# Fitting a minibinder to a Leeuwenhoekiella nucleoid-associated protein

How can a small helical protein cover a surface of flexible methionines, aromatic rings and aliphatic side chains while accommodating the polar groups among them? That is the problem posed by this site on nucleoid-associated protein DSM04_102341 from Leeuwenhoekiella.

Target sequence: MFGDMMGMMGKIKEAQQKAEDTKNRLETVYIDEKSSDDLLNITVSVAGAIKKIDIKDELLEDKEQLEDYLILTLNKALSRAKASYDQELAALAKEGMPDIPGLDMFK

Starting binder, 68 residues: SKAKTAELLGLTLFNTIIAMLGKLVLTLMPGMEKEKRKKIKKMIEEHEGMAEEYKKMYEEEKEAEENN

In silico complex, binder last:
């Protein structure tokens, strides 16, 4: 009885470590998002960190236009990052985890 | 008694396992609905509290047996 419980605790700890390792790897996976006219390019990590903002000189001439481009492009980049992040963790749960009884009680 | 000590350890481990499972689910399903996420967080807190209470009782019962 206690051996089965200790074994399950070990499986859960192993799964937690795999999830944490995946989250750390995703901090170094990048997504590039550009405005439709290529005047703005934003790079974010899948973990949600903004890594690079590349603004062409044409956008620097119109402050309001730049602000609108930033809002649109940043939101799109971060939305894609979050979708990718969630998908990676869901895939891990489905195919990369030890078989853990009772996990479906949370679905 | 030894039977009570074993029971308390079992209750401690059971509640610990439930809390650990809840935390794993929160990690693996970050897109989960906010109300369901809140519900799981509450469940984790409750089972961690129970595990801590049973652990204290277990340690007291074990100490009493070793001093017997």
């Amino acid at each position: 009885m206690f051996g089965d419980m200790m074994g399950m605790m070990g499986k859960i700890k192993e799964a937690q470590q795999k999830a944490e390792d995946t989250k750390n790897r995703l901090e170094t996976v990048y997504i590039d998002e550009k405005s439709s006219d290529d005047l703005l390019n934003i790079t974010v990590s899948v973990a949600g960190a903004i890594k690079k903002i590349d603004i062409k000189d044409e956008l620097l001439e119109d402050k309001e236009q730049l602000e609108d481009y930033l809002i649109l492009t940043l939101n799109k980049a971060l939305s894609r990052a979050k979708a990718s992040y969630d998908q990676e963790l869901a895939a891990l749960a489905k195919e990369g985890m030890p078989d853990i009884p009772g996990l479906d009680m949370f679905k | 008694s030894k039977a009570k000590t074993a029971e308390l350890l079992g209750l401690t481990l059971f509640n610990t396992i439930i809390a650990m499972l809840g935390k794993l689910v929160l990690t693996l399903m970050p897109g989960m609905e906010k109300e369901k996420r809140k519900k799981i967080k509450k469940m984790i807190e409750e089972h961690e509290g129970m595990a801590e209470e049973y652990k204290k009782m277990y340690e007291e019962e074990k100490e009493a047996e070793e001093n017997n």

All structures and binding outcomes here are computed predictions, not measurements. Each candidate makes changes to the baseline, the best binder so far, and is compared with it.

## 1. What does changing binder Leu24 to Ile do?

The change is computed to be strongly unfavorable. Leu24, in the first helix, packs against target Ile12, Ala15 and Gln16, whereas the candidate has no reliable placement. Isoleucine is equally hydrophobic but branches nearer the backbone, so shape probably matters here.

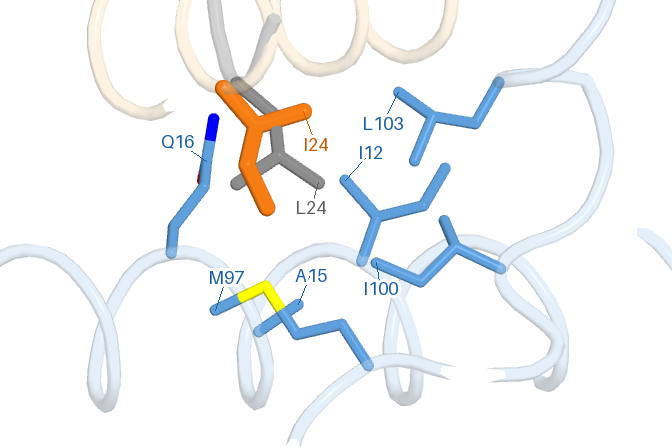
Leu24 to Ile near target Ile12, Ala15 and Gln16, with the old side chain gray, the new one orange and target residues blue. Throughout, dashed lines are the polar contacts of just the one model drawn; only those that persist from model to model count as bonds in the text.

## 2. What about Val25 to Asn with Leu28 to Tyr?

This pair is computed to be highly unfavorable. In the baseline, Val25 meets target Phe106, and Leu28 meets target Leu92, Ala93 and Met97. The candidate's position is uncertain; either added polarity or added bulk could disrupt these nonpolar contacts.

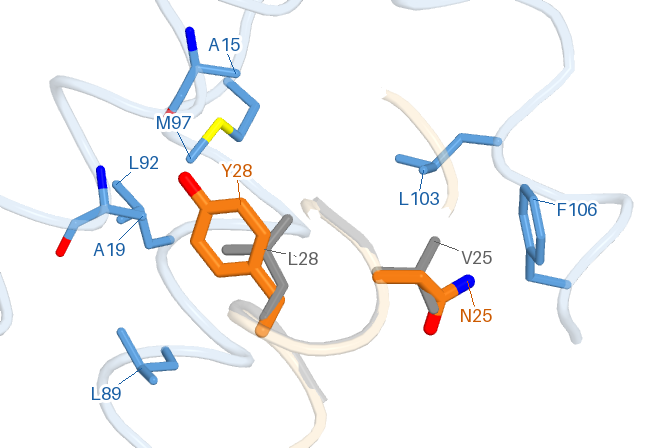
Val25 to Asn and Leu28 to Tyr, overlaid on the baseline pose near target Leu92, Met97 and Phe106.

## 3. How do Ile17 to Tyr and Met20 to Phe fare?

Together they are computed to be very unfavorable. Ile17 lies against target Met5, Met8 and Met9, and Met20 against target Met9, Ile12 and Lys13. Rigid rings may crowd this stretch, but no dependable complex emerges to show it.

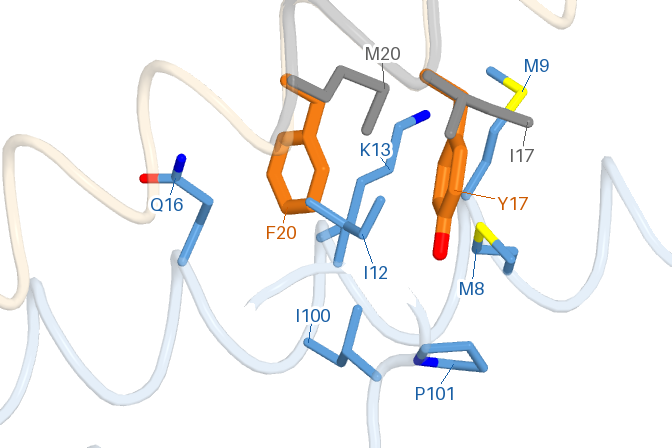
Ile17 to Tyr and Met20 to Phe, overlaid on the baseline pose near target Met8, Met9 and Ile12.

## 4. What follows from Leu9 to Ile, Phe14 to Ser and Met29 to Phe?

The combination is computed to be favorable and becomes the baseline. Binder position 9 keeps its contact with target Phe2, and position 14 still only grazes target Met5. In the loop, Phe29 trades methionine's contact with target Lys107 for target Ala93 and Phe106.

Elsewhere, Leu24 gains a backbone hydrogen bond to target Gln16 and Leu28 reaches target Leu103, while Leu13, Leu21 and Lys36 lose contacts. Aromatic packing is a plausible benefit, but no change is isolated.

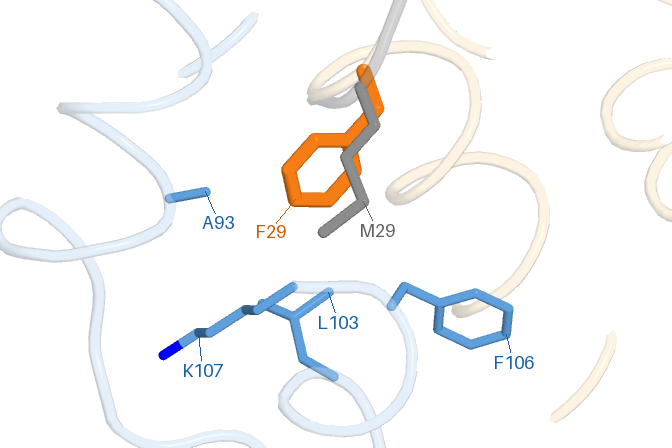
Met29 to Phe beside target Ala93, Phe106 and Lys107.

## 5. What happens with Gly10 to Met?

A strongly unfavorable effect is computed. Gly10 only brushes target Phe2 and Met5, and the methionine candidate cannot be placed with confidence. Glycine may leave room that the chains need to approach each other.

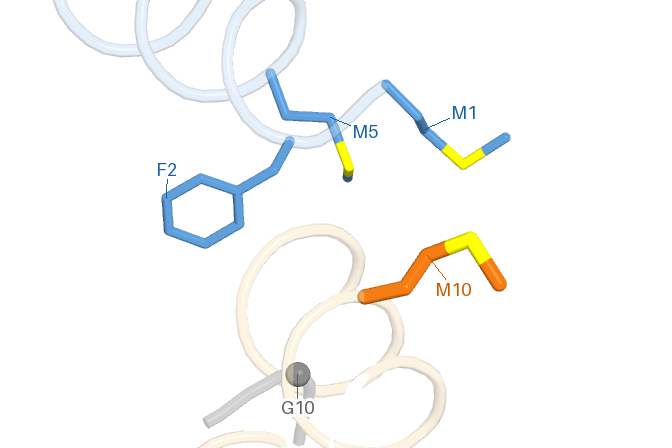
Gly10 to Met near target Met1, Phe2 and Met5.

## 6. How does Leu13 to Tyr compare?

It is computed to be about neutral, so the baseline stays. Tyrosine keeps leucine's contacts with target Met5 and Met6 and adds target Phe2. Rings generally pack well against methionine, but the extra contact brings no clear gain.

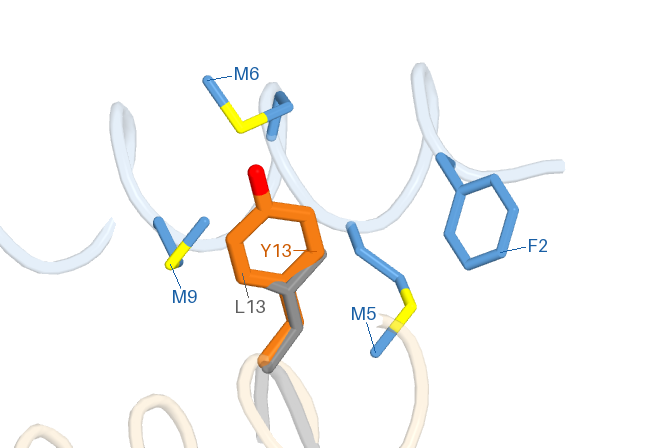
Leu13 to Tyr among target Phe2, Met5, Met6 and Met9.

## 7. Does Glu60 to Ala matter?

The computed effect is essentially neutral, and the change is not kept. This second-helix position makes no lasting target contact with either side chain, which probably explains its indifference.

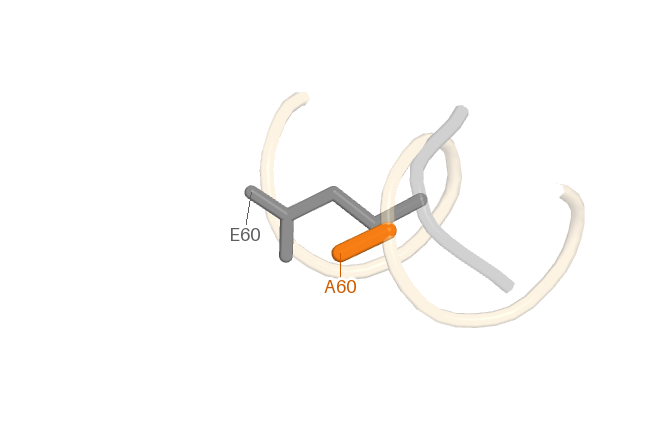
Glu60 to Ala, with no target residue close enough to draw.

## 8. What comes of Thr27 to Ile, Leu28 to Ile and Lys36 to Arg?

The trio is computed to be highly unfavorable. Ile27 still touches target Ala19 but lacks the hydroxyl for threonine's hydrogen bond to target Gln16. Ile28 keeps target Met97 while losing Leu92, Ala93 and Leu103. Arg36 replaces packing on target Phe106 with a hydrogen bond to its backbone. The losses apparently outweigh the gains, though blame cannot be divided.

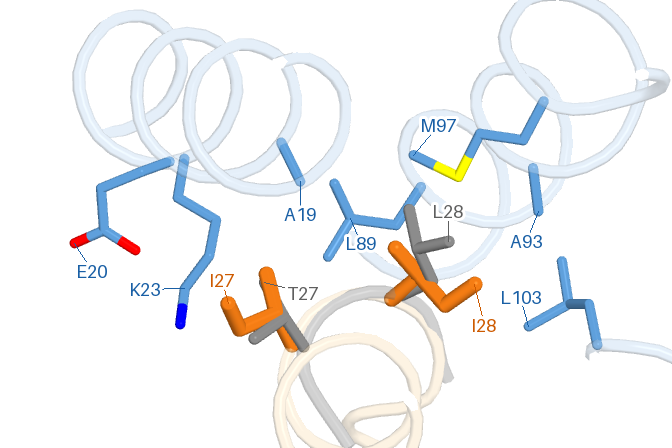
Thr27 to Ile and Leu28 to Ile near target Ala19, Ala93 and Met97.

## 9. What about Leu13 to Phe, Leu24 to Val and Leu28 to Asp?

These are computed to be very unfavorable, leaving no trustworthy pose. Valine shortens the side chain facing target Ile12, Ala15 and Gln16, and aspartate brings charge to the patch around target Leu92 and Met97. Both seem likelier culprits than Phe13, since position 13 tolerates tyrosine.

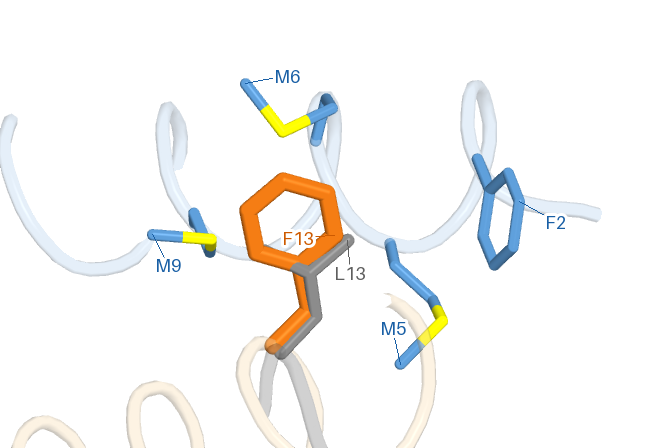
Leu13 to Phe, overlaid on the baseline pose near target Phe2, Met5 and Met6.

## 10. What does Ala6 to Tyr do?

The change is computed to be roughly neutral and is set aside. Both side chains touch target Phe2. Binder Leu13 gains packing on that ring, as does Thr27 on target Gln16, so added contacts again bring no evident advantage.

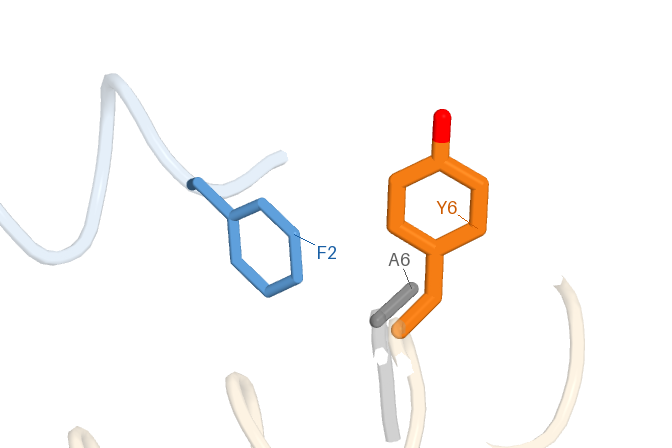
Ala6 to Tyr beside target Phe2.

## 11. How does Ile17 to Glu fare?

It is computed to be strongly unfavorable. Glutamate still meets target Met8 and Met9 but loses Met5. Among other shifts, Leu24 loses its backbone hydrogen bond and Phe29 leaves target Phe106. Methionines offer a carboxylate little in exchange for its water, which likely explains the cost.

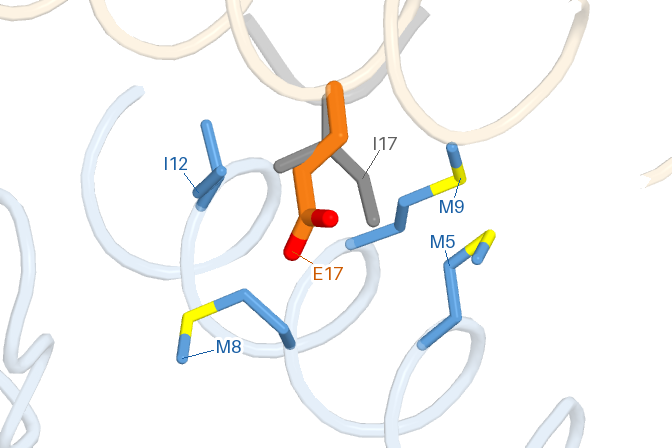
Ile17 to Glu among target Met5, Met8, Met9 and Ile12.

## 12. What follows from Gly10 to Lys, Lys23 to Met and Leu28 to Arg?

The computed result is highly unfavorable, and the binding arrangement is unresolved. Binder Lys23 only skims target Gln16 in the baseline. Suspicion falls more on filling the space at Gly10 and on charging the nonpolar contact at Leu28.

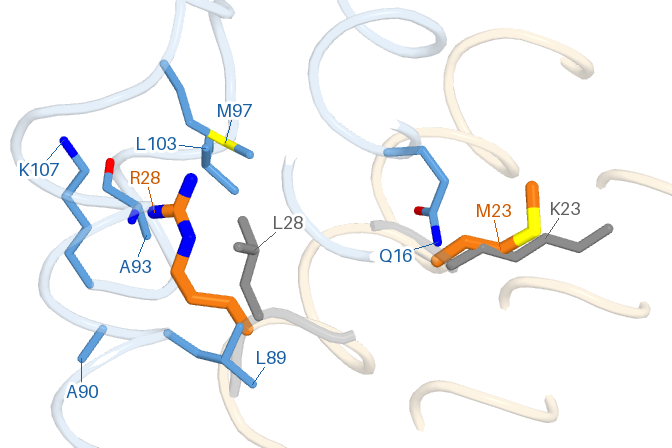
Lys23 to Met and Leu28 to Arg, overlaid on the baseline pose near target Gln16, Ala93 and Met97.

## 13. What happens with Leu13 to Ile, Leu28 to Ile and Lys36 to Asn?

This set is computed to be very unfavorable. The original residues pack on target Met5 and Met6, the Leu92 patch, and Phe106, respectively. Altered branching or a shorter reach could disturb these contacts, but without a credible pose the cause stays open.

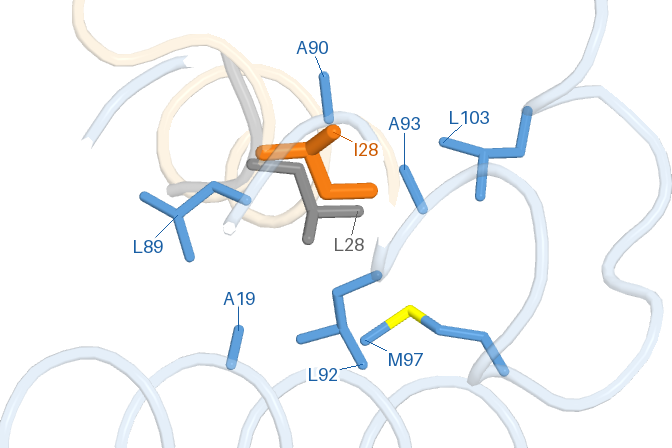
Leu28 to Ile, overlaid on the baseline pose near target Leu92, Ala93 and Met97.

## 14. How do Ile9 to Glu and Phe29 to Ser compare?

They are computed to be unfavorable, plainly but not drastically. Glu9 still touches target Phe2, while Ser29 gives up the ring's contacts with target Ala93 and Phe106. Binder Leu21 and Met43 pick up that phenylalanine, apparently without compensating. Either the new charge or the missing ring could be responsible.

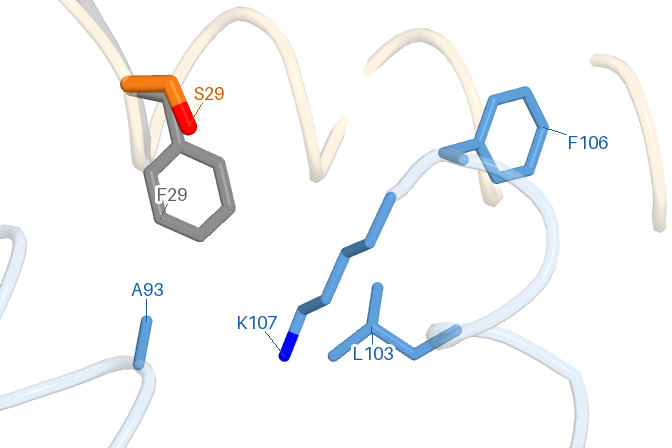
Phe29 to Ser near target Ala93, Leu103 and Phe106.

## 15. What comes of Lys23 to Trp with Leu28 to Val?

The pair is computed to be strongly unfavorable, with no convincing placement. Valine may be too short to span target Leu92, Ala93, Met97 and Leu103, although tryptophan's bulk near target Gln16 could also contribute.

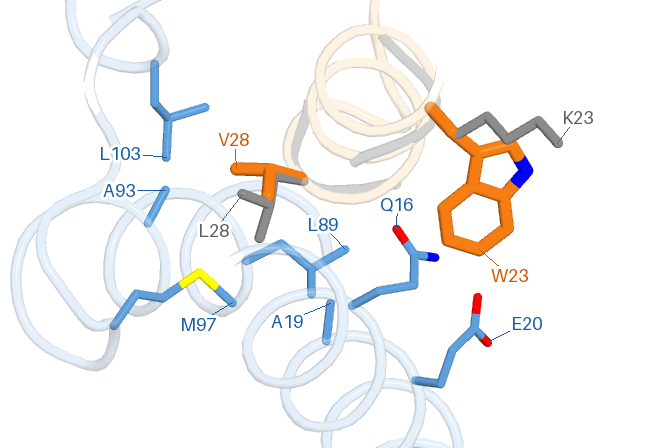
Lys23 to Trp and Leu28 to Val, overlaid on the baseline pose near target Gln16, Ala93 and Met97.

## 16. What about Gly10 to Ala, Ile17 to Phe and Leu21 to Phe?

A highly unfavorable outcome is computed, and the pose is uncertain. All three enlarge the first helix's side chains: Gly10 near target Phe2, Ile17 against the target's methionines, and Leu21 in light contact with target Ile12 and Ile100. Crowding is a reasonable guess.

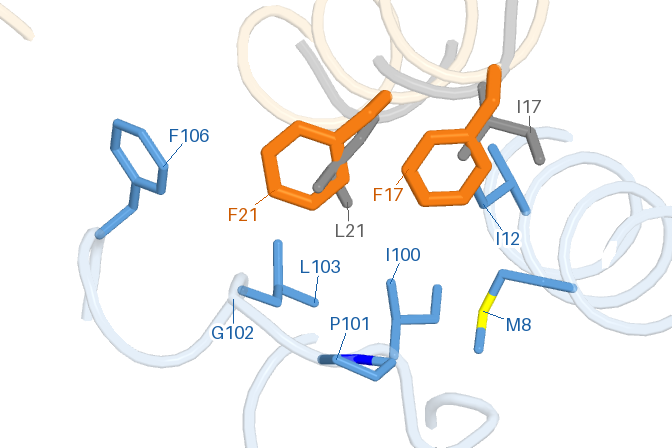
Ile17 to Phe and Leu21 to Phe near target Met8, Ile12 and Ile100.

## 17. How does Ala6 to Asp with Leu13 to Tyr fare?

The pair is computed to be favorable and becomes the baseline. Asp6 keeps alanine's contact with target Phe2. Tyr13 adds target Phe2 and Met9 to leucine's Met5 and Met6, and binder Thr16 also reaches that Met9. Tyrosine alone is neutral in candidate 6, so the gain seems to need aspartate, alone or in partnership; its own contact does not explain why.

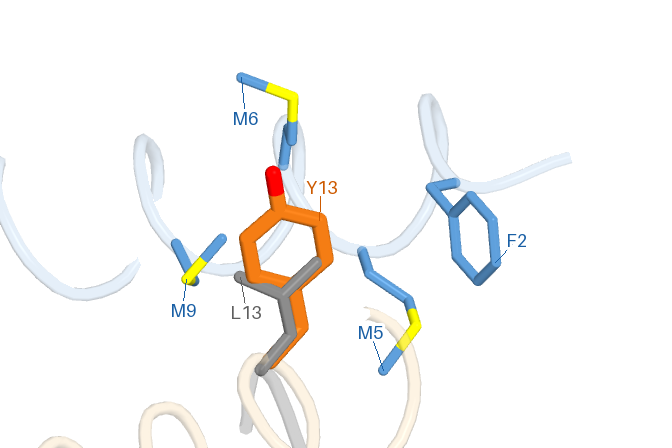
Leu13 to Tyr beside target Phe2, Met5, Met6 and Met9.

## 18. What does Leu28 to Ile do alone?

It is computed to be strongly unfavorable. Isoleucine keeps target Ala93 and Met97 and gains Leu103, but loses Ala19 and Leu92. Leucine's more distant branch probably bridges these target segments better, consistent with the poor showing of every candidate that replaces it.

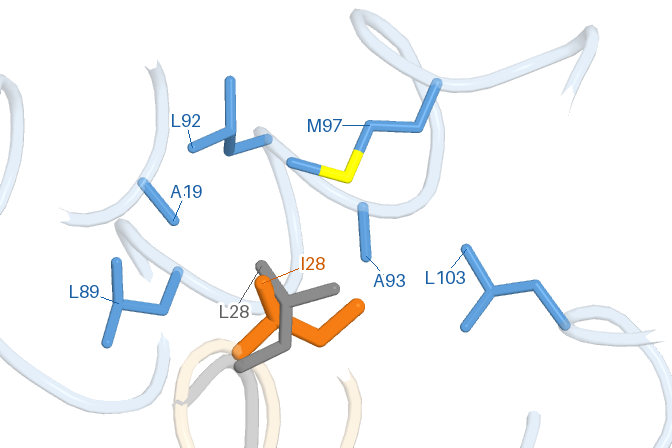
Leu28 to Ile among target Ala19, Leu92, Ala93, Met97 and Leu103.

## 19. What happens with Gly31 to Ser?

The change is computed to be favorable and is kept. In the binder's loop, glycine only grazes target Lys82 and Asp86, whereas serine forms a hydrogen bond to that aspartate. A small donor facing a carboxylate likely accounts for the gain.

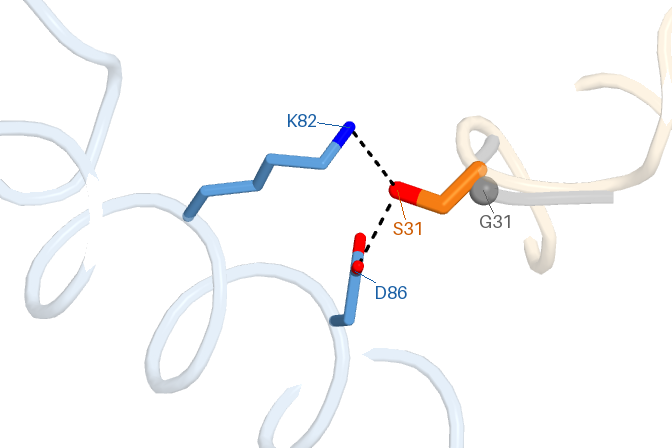
Gly31 to Ser near target Lys82 and Asp86.

## What this target wants from a binder

Candidate 19 is the best overall, with a confidently modelled interface and a computed outcome far more favorable than the start. It carries Ala6 to Asp, Leu9 to Ile, Leu13 to Tyr, Phe14 to Ser, Met29 to Phe and Gly31 to Ser.

Final sequence: SKAKTDELIGLTYSNTIIAMLGKLVLTLFPSMEKEKRKKIKKMIEEHEGMAEEYKKMYEEEKEAEENN

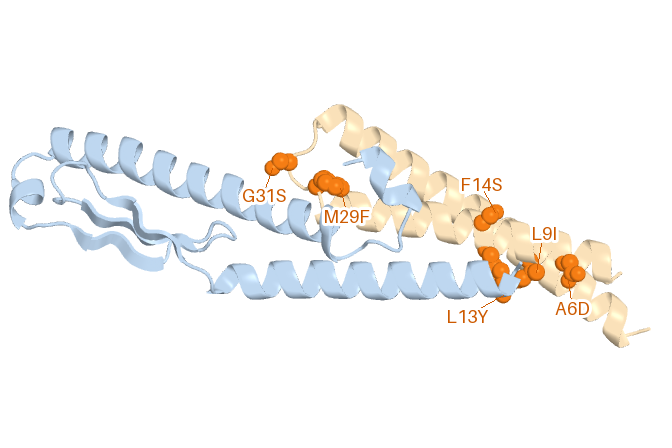
The final complex, with the target pale blue, the binder pale orange and side chains that differ from the start as orange spheres.

The predictions favor a largely nonpolar first helix. Binder Ile9, Tyr13, Ile17 and Met20 cover the target from Phe2 to Lys13, with Asp6 at the edge. Leucine is preferred at binder positions 24 and 28, the latter bridging target Ala19 and the Leu92 to Leu103 patch. Binder Val25, Phe29 and Ile40 gather around target Phe106, and Pro30 rests on target Tyr85 and Leu89.

Polar groups suit places where they have partners: binder Thr27 with target Gln16, and binder Ser31 with target Asp86. The clearest predicted penalties come from isoleucine at binder position 24 or 28, glutamate at 17 and methionine in place of Gly10. Rings at 17 and charges at 28 also look best avoided, though that evidence comes only from combined changes.